Student: The target is an HNH nuclease domain-containing protein: MNSVEIWKDIEGYEGIYQVSELGRVRSLDREDAQGRRRKGRVLAGRDDGHGYHTVALYRYGNAKNWLIHRLVAKAFLDNPSNLPEVNHKDENKANNAVSNLEWCTAFYNNTYNGRHKRAGKRIAKALGRPIYVVSGSGHRYYFESAKKAAEILELKRQGVSKCFRGECKQHHGFTFEWAV

The starting design is a 73-residue minibinder: ETEEEREERYRREDMARFKRIAKRLGAYMKEQGASPEVMAKFDALVKEYVAAGVEGNIDEIINIFLAQVAAIQ

Predicted structure:
């Protein structure tokens, strides 16, 4: 972990959990209810089934799931107007760096960059065509079909299809291009 | 389930997922005609990841891994 990453306490979890400006969440070294020391760690988290990253945070013996992009925004971005939602500026839900986030209204979020119109667009295409799976760094890896790529990389075929239909910006951090 | 137990379960799940993906990708590379030199570099890379363990978000780790595999071809 680079030493220049900035971390802040998560509201309601001060001294227990922190969130970074890059969208990481960590538990801190602490004592449990039995007085035993517990070593902190960066939490792995999970996808909520819709591309949003979540973490489970524990306090008073209870776990609660939290959306990471909201934790980042609450920690690092002022919200004097108490706006209800957080938008990903590059439309990549995996990119939870604070520089990519903004507080917004539901209307703004729904209509951002024409996304509401793109979400209705249909790409009636078989998943048997060759594709490139494109990493976040822009490296492209050829697969003979979206079906094969999904099998090898443990992606959901519907997630890949949604990306081609313009309904999602990315799936598991990848973007997708037709190879032919 | 405690936080520690949950995170340990996640780590095991994520490592198993990485290993499955690496195995499938290696087989696919051979099927596509990857040279023994390329396969040796791939195998070394896989060993590096397994030895380092899975810390943090597995999607980011797999993303970086695939980019590195693409670069050795």
């Amino acid at each position: 972990m680079n030493s220049v990453e900035i971390w802040k306490d998560i509201e309601g979890y001060e001294g227990i959990y922190q969130v970074s400006e890059l969208g990481r969440v960590r538990s801190l070294d602490r004592e449990d209810a039995q007085g035993r020391r517990r070593k902190g760690r960066v939490l792995a988290g999970r996808d909520d089934g819709h591309g949003y990253h979540t973490v489970a945070l524990y306090r008073y013996g209870n776990a609660k799931n939290w959306l990471i992009h909201r934790l980042v925004a609450k920690a690092f971005l002022d919200n004097p107007s108490n706006l209800p939602e957080v938008n990903h500026k590059d439309e990549n839900k995996a990119n939870n760096a604070v520089s990519n986030l903004e507080w917004c209204t539901a209307f703004y979020n729904n209509t951002y960059n024409g996304r509401h119109k793109r979400a209705g667009k249909r790409i009636a295409k078989a998943l048997g065509r060759p594709i490139y799976v494109v990493s976040g760094s822009g490296h492209r890896y050829y697969f003979e079909s979206a079906k094969k790529a999904a099998e090898i990389l443990e992606l959901k075929r519907q997630g890949v299809s949604k990306c081609f239909r313009g309904e999602c910006k990315q799936h598991h951090g990848f973007t997708f291009e037709w190879a032919v | 389930e405690t936080e520690e137990e949950r995170e340990e379960r996640y780590r095991r799940e994520d490592m198993a997922r990485f290993k499955r993906i690496a195995k499938r990708l290696g087989a696919y590379m051979k099927e596509q005609g990857a040279s023994p030199e390329v396969m040796a570099k791939f195998d070394a890379l896989v060993k590096e990841y397994v030895a380092a363990g899975v810390e943090g978000n597995i999607d980011e780790i797999i993303n970086i891994f695939l980019a590195q595999v693409a670069a050795i071809q």

Where do they meet?

Tutor: Binder helices 1 and 3 cover target strand residues H139, Y141 and F143, helix residues I152 and L153, and loop residues E154, H172 and F174. The binder's N-terminal end also reaches the target around R46 and Y58. All structures and binding effects here are computed, and none has been tested experimentally.

Student: Binder R17 salt-bridges target E154 and hydrogen-bonds its backbone, while K41 has no steady contact. Does the R17K+K41R variant lose affinity?

Tutor: No, predicted affinity is about the same, and the starting design remains the parent. K17 only packs against E154, and R41 makes no lasting contact, so R17's polar bonds seem dispensable.

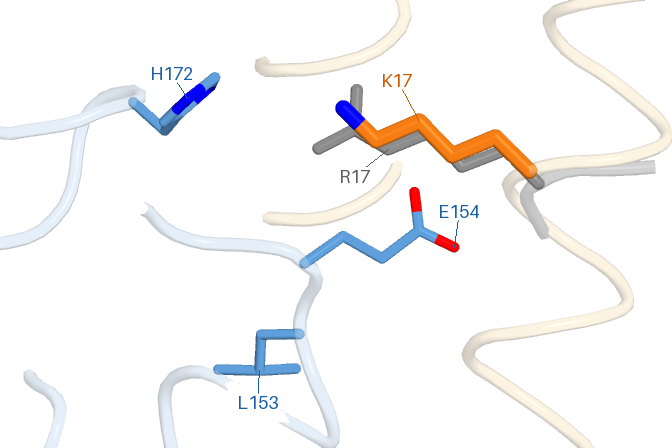
R17K near target L153, E154 and H172, with the old side chain gray, the new one orange and target residues blue. In every panel, a dashed line is a polar contact in that particular model; a bond that most other predictions lack is treated as absent in the text.

Student: Binder N57 grazes target A44 and H53, and D59 packs against and hydrogen-bonds H172. How would N57I+D59I change engagement?

Tutor: It weakens predicted engagement, so we drop it. The isoleucines rest on target H53 and H172, but the hydrogen bond goes, as does binder R6's contact with target A56. Nonpolar contact may be a poor substitute for that bond.

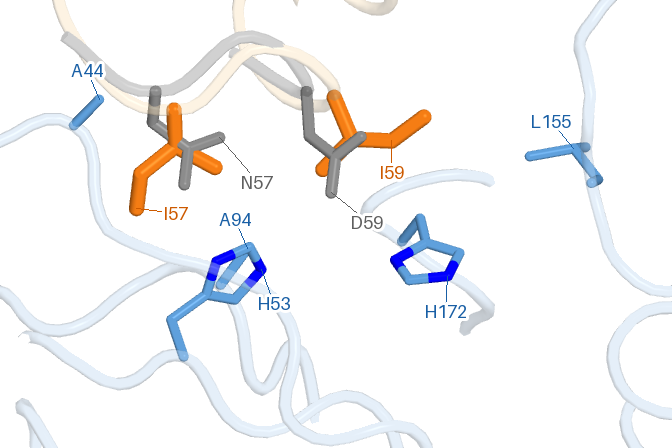
N57I+D59I with target A44, H53 and H172.

Student: Binder R6 touches target A56 and hydrogen-bonds Y58, and A67 rests on H139. Give me a call on R6Q+A67E: keep, cut, or indifferent?

Tutor: Indifferent; predicted binding is flat and the parent stays. Q6 loses its hold, while E67 touches target S135 and H139 and hydrogen-bonds S137. Gains and losses may cancel.

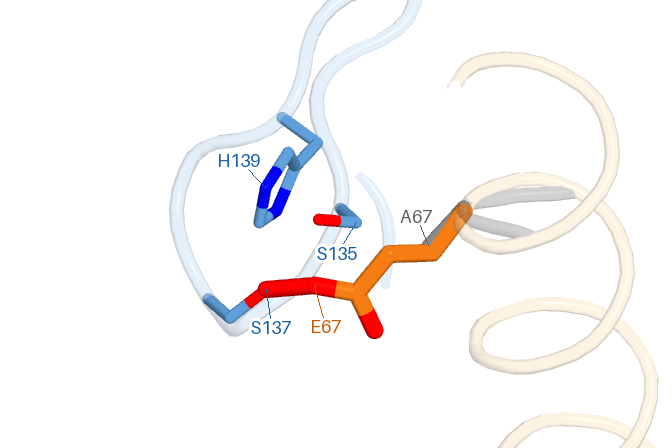
A67E with target S135, S137 and H139, the parent laid onto the variant's pose.

Student: Binder R17 still bonds to target E154, and I72 has no steady partner. Does R17K+I72L leave affinity intact?

Tutor: Predicted affinity actually increases, making this the parent. K17 again just packs against E154, and L72 stays off the target. Leucine favors helices more than isoleucine does, which might help, but the contacts don't explain the gain.

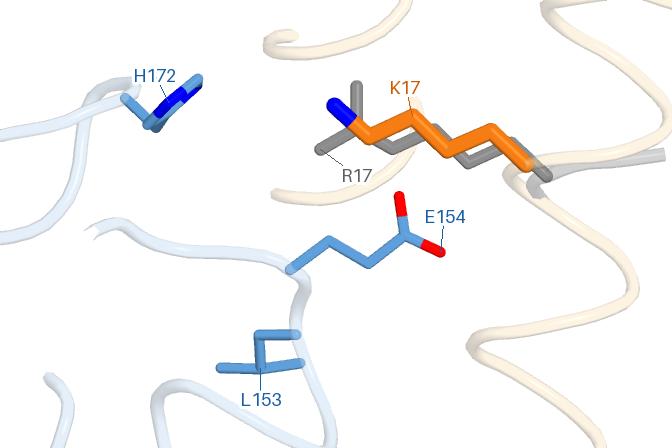
R17K with target L153, E154 and H172.

Student: Binder Y10 lies against target A44 and R46, with a backbone hydrogen bond to R46, and K17 touches E154. What consequence does Y10F+K17L have?

Tutor: Essentially none is predicted, so the parent stands. F10 has no steady contact and L17 still touches E154. Apparently neither Y10's contacts nor a positive charge at 17 is essential.

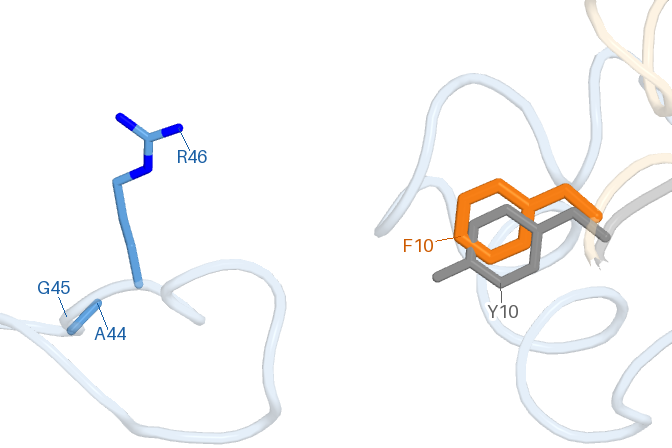
Y10F with target A44, G45 and R46.

Student: Binder L66 packs against target V133, Y141 and F174, and A71 brushes H139. Does L66I+A71E lose affinity?

Tutor: No, it gains predicted affinity and becomes the parent. I66 sits against target L153 and F174, while E71 packs against and hydrogen-bonds H139. A better hydrophobic fit, the new bond, or both could be responsible. The gain comes despite binder D14 losing its salt bridge to target R46.

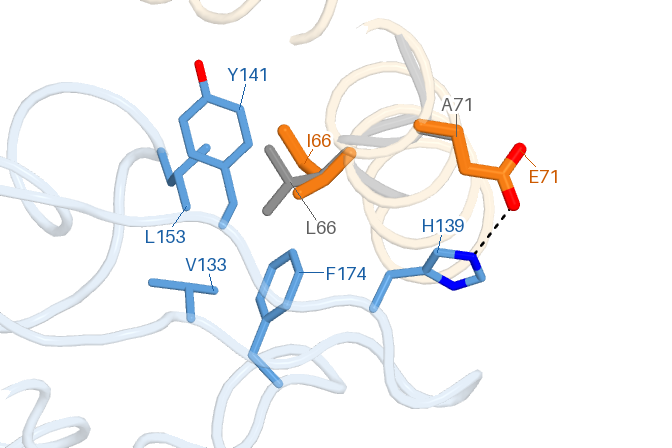
L66I+A71E with target V133, H139, Y141, L153 and F174.

Student: Binder R20 salt-bridges target E154, Q32 skims E144, and A67 rests on H139. How would R20K+Q32T+A67T change engagement?

Tutor: It greatly weakens predicted engagement, so we discard it. K20 keeps the salt bridge, T32 has no steady contact, and T67 adds hydrogen bonds to target S135 and S137. Two threonines might destabilize the helices, though the contacts give no clear cause.

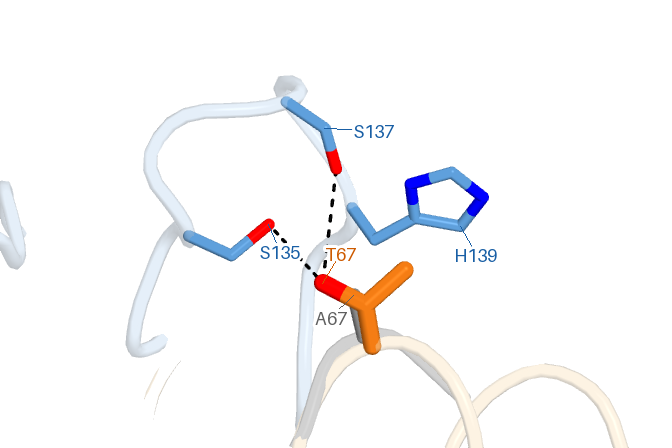
A67T with target S135, S137 and H139.

Student: Binder Y28 packs against target Y141, F143, K148 and I152 and hydrogen-bonds the E144 backbone. A70 grazes H139, R140 and Y141. Keep, cut, or indifferent on Y28F+A70F?

Tutor: Cut; predicted binding is far worse, with no reliable placement on the target. Phenylalanine lacks Y28's hydroxyl, and a ring at 70 may crowd the target strand. Either could be the cause.

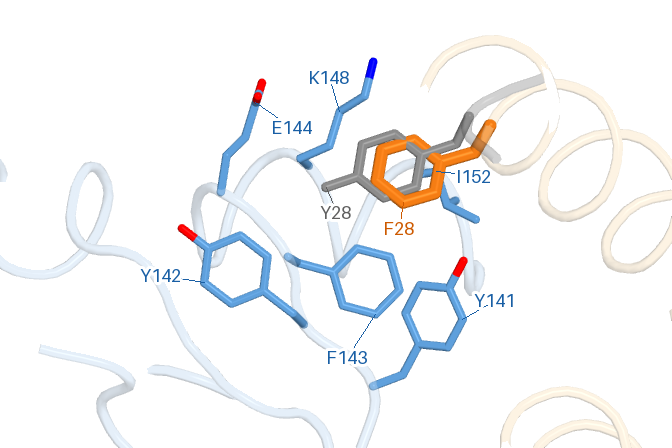
Y28F with target Y141, F143, E144, K148 and I152.

Student: Binder D14, K41 and I64 have no steady target contacts. Does D14N+K41R+I64E leave affinity intact?

Tutor: Better than intact: predicted affinity rises, and this becomes the parent. None of the new residues holds the target, but binder I62 now meets target F174, while Y28 leaves Y141. The effect seems indirect, and no single mutation can be credited.

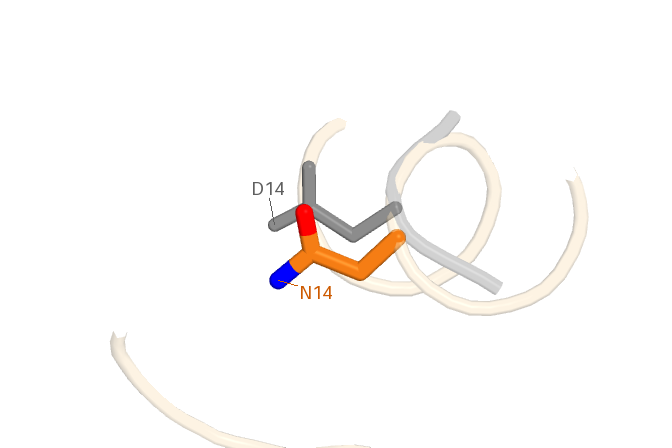
D14N, with no target residue close enough to draw.

Student: Binder D59 and E71 hydrogen-bond target H172 and H139 respectively, and A67 rests on H139. What does D59G+A67G+E71Y do to binding?

Tutor: Predicted binding becomes much weaker, so the parent stays. All three new residues merely brush the target, and binder I62 leaves target F174. Losing both histidine bonds probably hurts, and glycines may loosen helix 3.

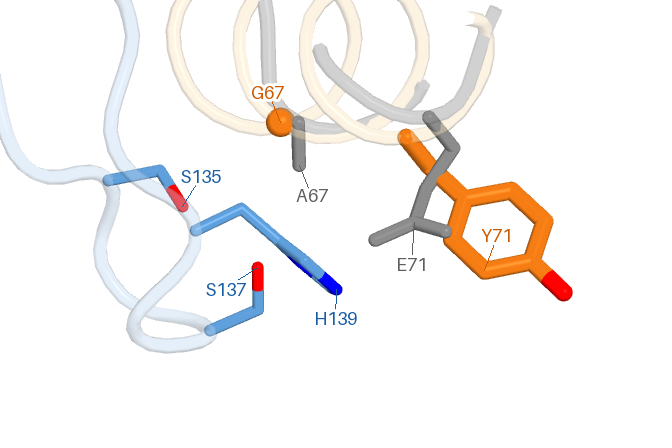
A67G+E71Y with target S135, S137 and H139.

Student: Binder Q32 now hydrogen-bonds target E144, and A67 still touches H139. Does Q32K+A67D lose affinity?

Tutor: Yes, predicted affinity falls, and we drop it. K32 salt-bridges E144 and D67 hydrogen-bonds target S135, S137 and H139, but binder E71 stops packing against H139. The new bonds may not repay the cost of stripping water from charged groups.

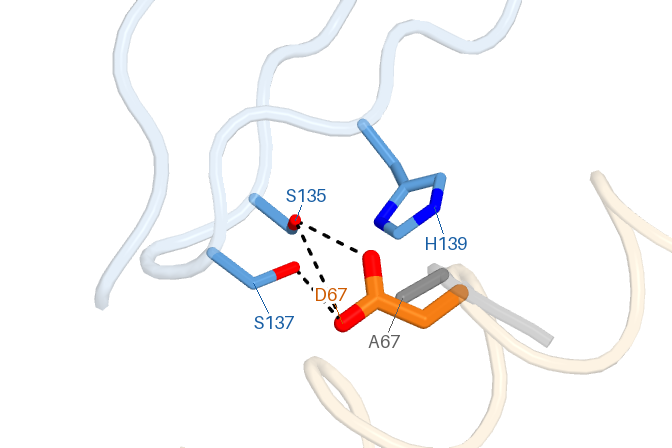
A67D with target S135, S137 and H139.

Student: Binder R24 packs against target I152 and salt-bridges E154. N63 touches S135 and F174 and hydrogen-bonds the backbones of G136 and G173. How would R24Y+N63D change engagement?

Tutor: It sharply weakens predicted engagement, so it goes. Y24 retains only I152, and D63 loses the G173 bond. Aspartate lacks asparagine's hydrogen-bond donor, a plausible problem beside target backbone, though the lost salt bridge could also contribute.

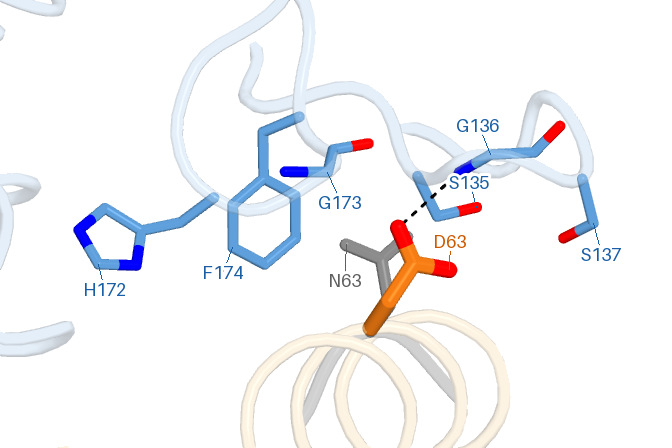
N63D with target S135, G136, G173 and F174.

Student: Binder I21 touches target L153, Y28 lies against F143, K148 and I152, and both Y28 and Q32 hydrogen-bond E144. Your call on I21R+Y28K+Q32L?

Tutor: Cut; predicted binding worsens greatly, and no dependable pose emerges. Putting two charges on a largely hydrophobic patch while removing hydrogen-bonding groups probably undermines the fit.

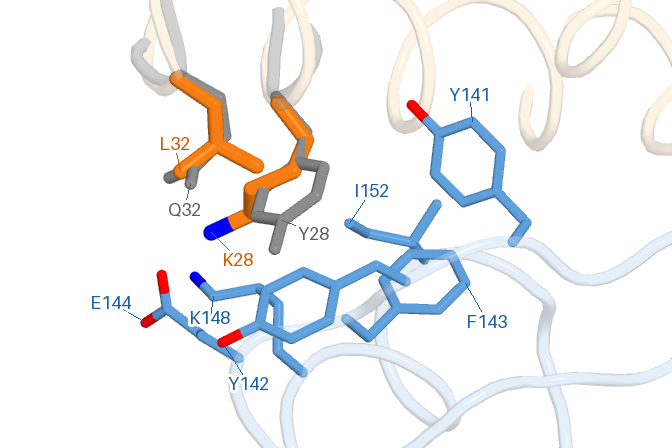
Y28K+Q32L laid onto the parent's pose, with target F143, E144, K148 and I152.

Student: Binder K17 touches target E154, and I62 touches F174. Does K17E+I62L leave affinity intact?

Tutor: No, predicted affinity drops steeply and the pose is uncertain, so we keep the parent. Position 17 tolerates arginine, lysine and leucine, but glutamate may repel E154. The altered shape at 62 could matter too.

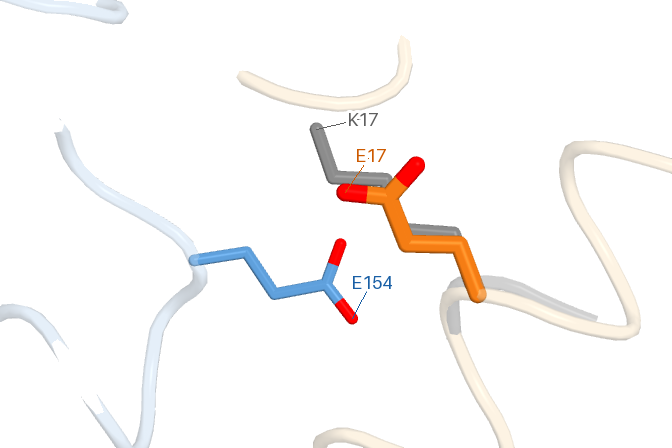
K17E laid onto the parent's pose, beside target E154.

Student: Binder R24 holds target I152 and E154, N63 bonds to G136 and G173, and I66 packs against L153 and F174. What follows from R24I+N63D+I66F?

Tutor: Predicted binding becomes far weaker, without a trustworthy pose, so we discard it. N63D again accompanies a large loss, but again R24 changes too, and F66 may be too bulky.

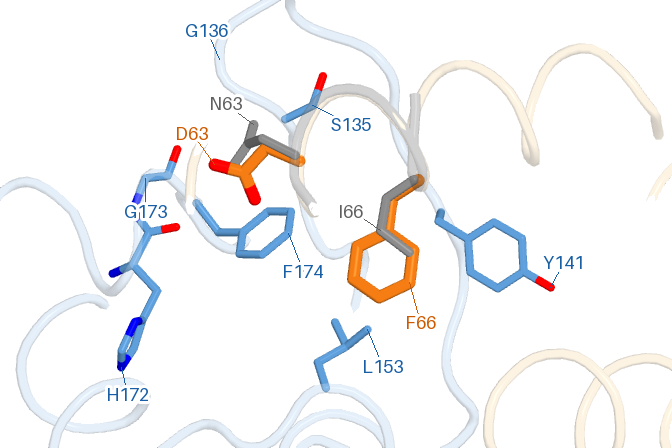
N63D+I66F laid onto the parent's pose, with target G136, L153, G173 and F174.

Student: Binder I62 touches target F174, and A70 skims H139, R140 and Y141. Does I62V+A70R lose affinity?

Tutor: No, predicted affinity is preserved, and the parent stands. V62 keeps F174, while R70 lies along H139 and Y141 and hydrogen-bonds the R140 backbone. A long, flexible side chain apparently fits at 70, without a net gain for the pair.

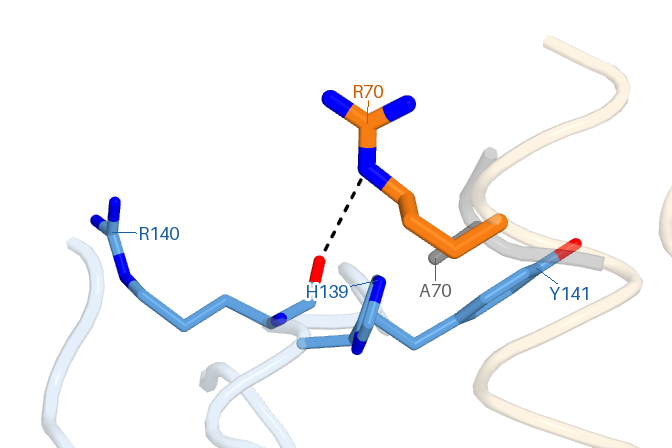
A70R with target H139, R140 and Y141.

Student: Binder R24 touches target I152 and salt-bridges E154, and E71 hydrogen-bonds H139. How would R24H+E71I change engagement?

Tutor: Predicted engagement is about unchanged, so the parent stays. H24 packs against I152 and I71 against H139, with both polar bonds gone. Neither bond seems essential, which shifts suspicion toward N63D in the earlier losses.

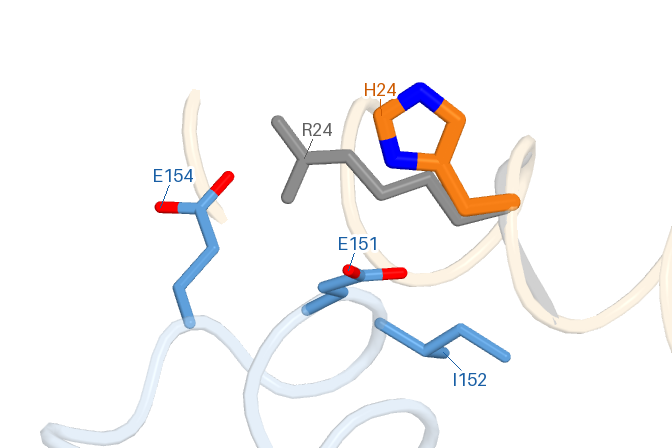
R24H with target E151, I152 and E154.

Student: Which design is best overall?

Tutor: The parent carrying D14N+R17K+K41R+I64E+L66I+A71E+I72L, predicted to bind far better than the start, with a confidently modelled interface: ETEEEREERYRRENMAKFKRIAKRLGAYMKEQGASPEVMARFDALVKEYVAAGVEGNIDEIINEFIAQVAELQ

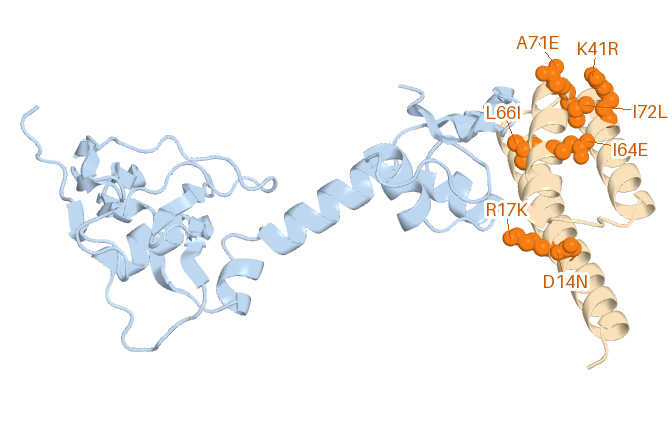
The final complex, with the target pale blue, the binder pale orange and side chains that differ from the start as orange spheres.

Student: What does this target want from a binder?

Tutor: The predictions favor a hydrophobic center: binder I21, L25, Y28, I62, I66 and V69 against target Y141, F143, I152, L153 and F174. Around it, they favor tyrosine at 28 bonding to target E144's backbone, asparagine at 63 bonding to G136 and G173, and aspartate at 59 for H172. Positive binder residues suit target E154, although those at 17 and 24 are replaceable. Against target H139, alanine serves at 67, and glutamate or isoleucine at 71. The binder's N-terminal contacts appear dispensable.

Since mutations come in groups, the warnings are inferences: avoid acids at 17 and 63, charges at 21 and 28, large rings at 66 and 70, and glycines in helix 3. Extra hydrogen bonds from position 67 never accompany a predicted improvement.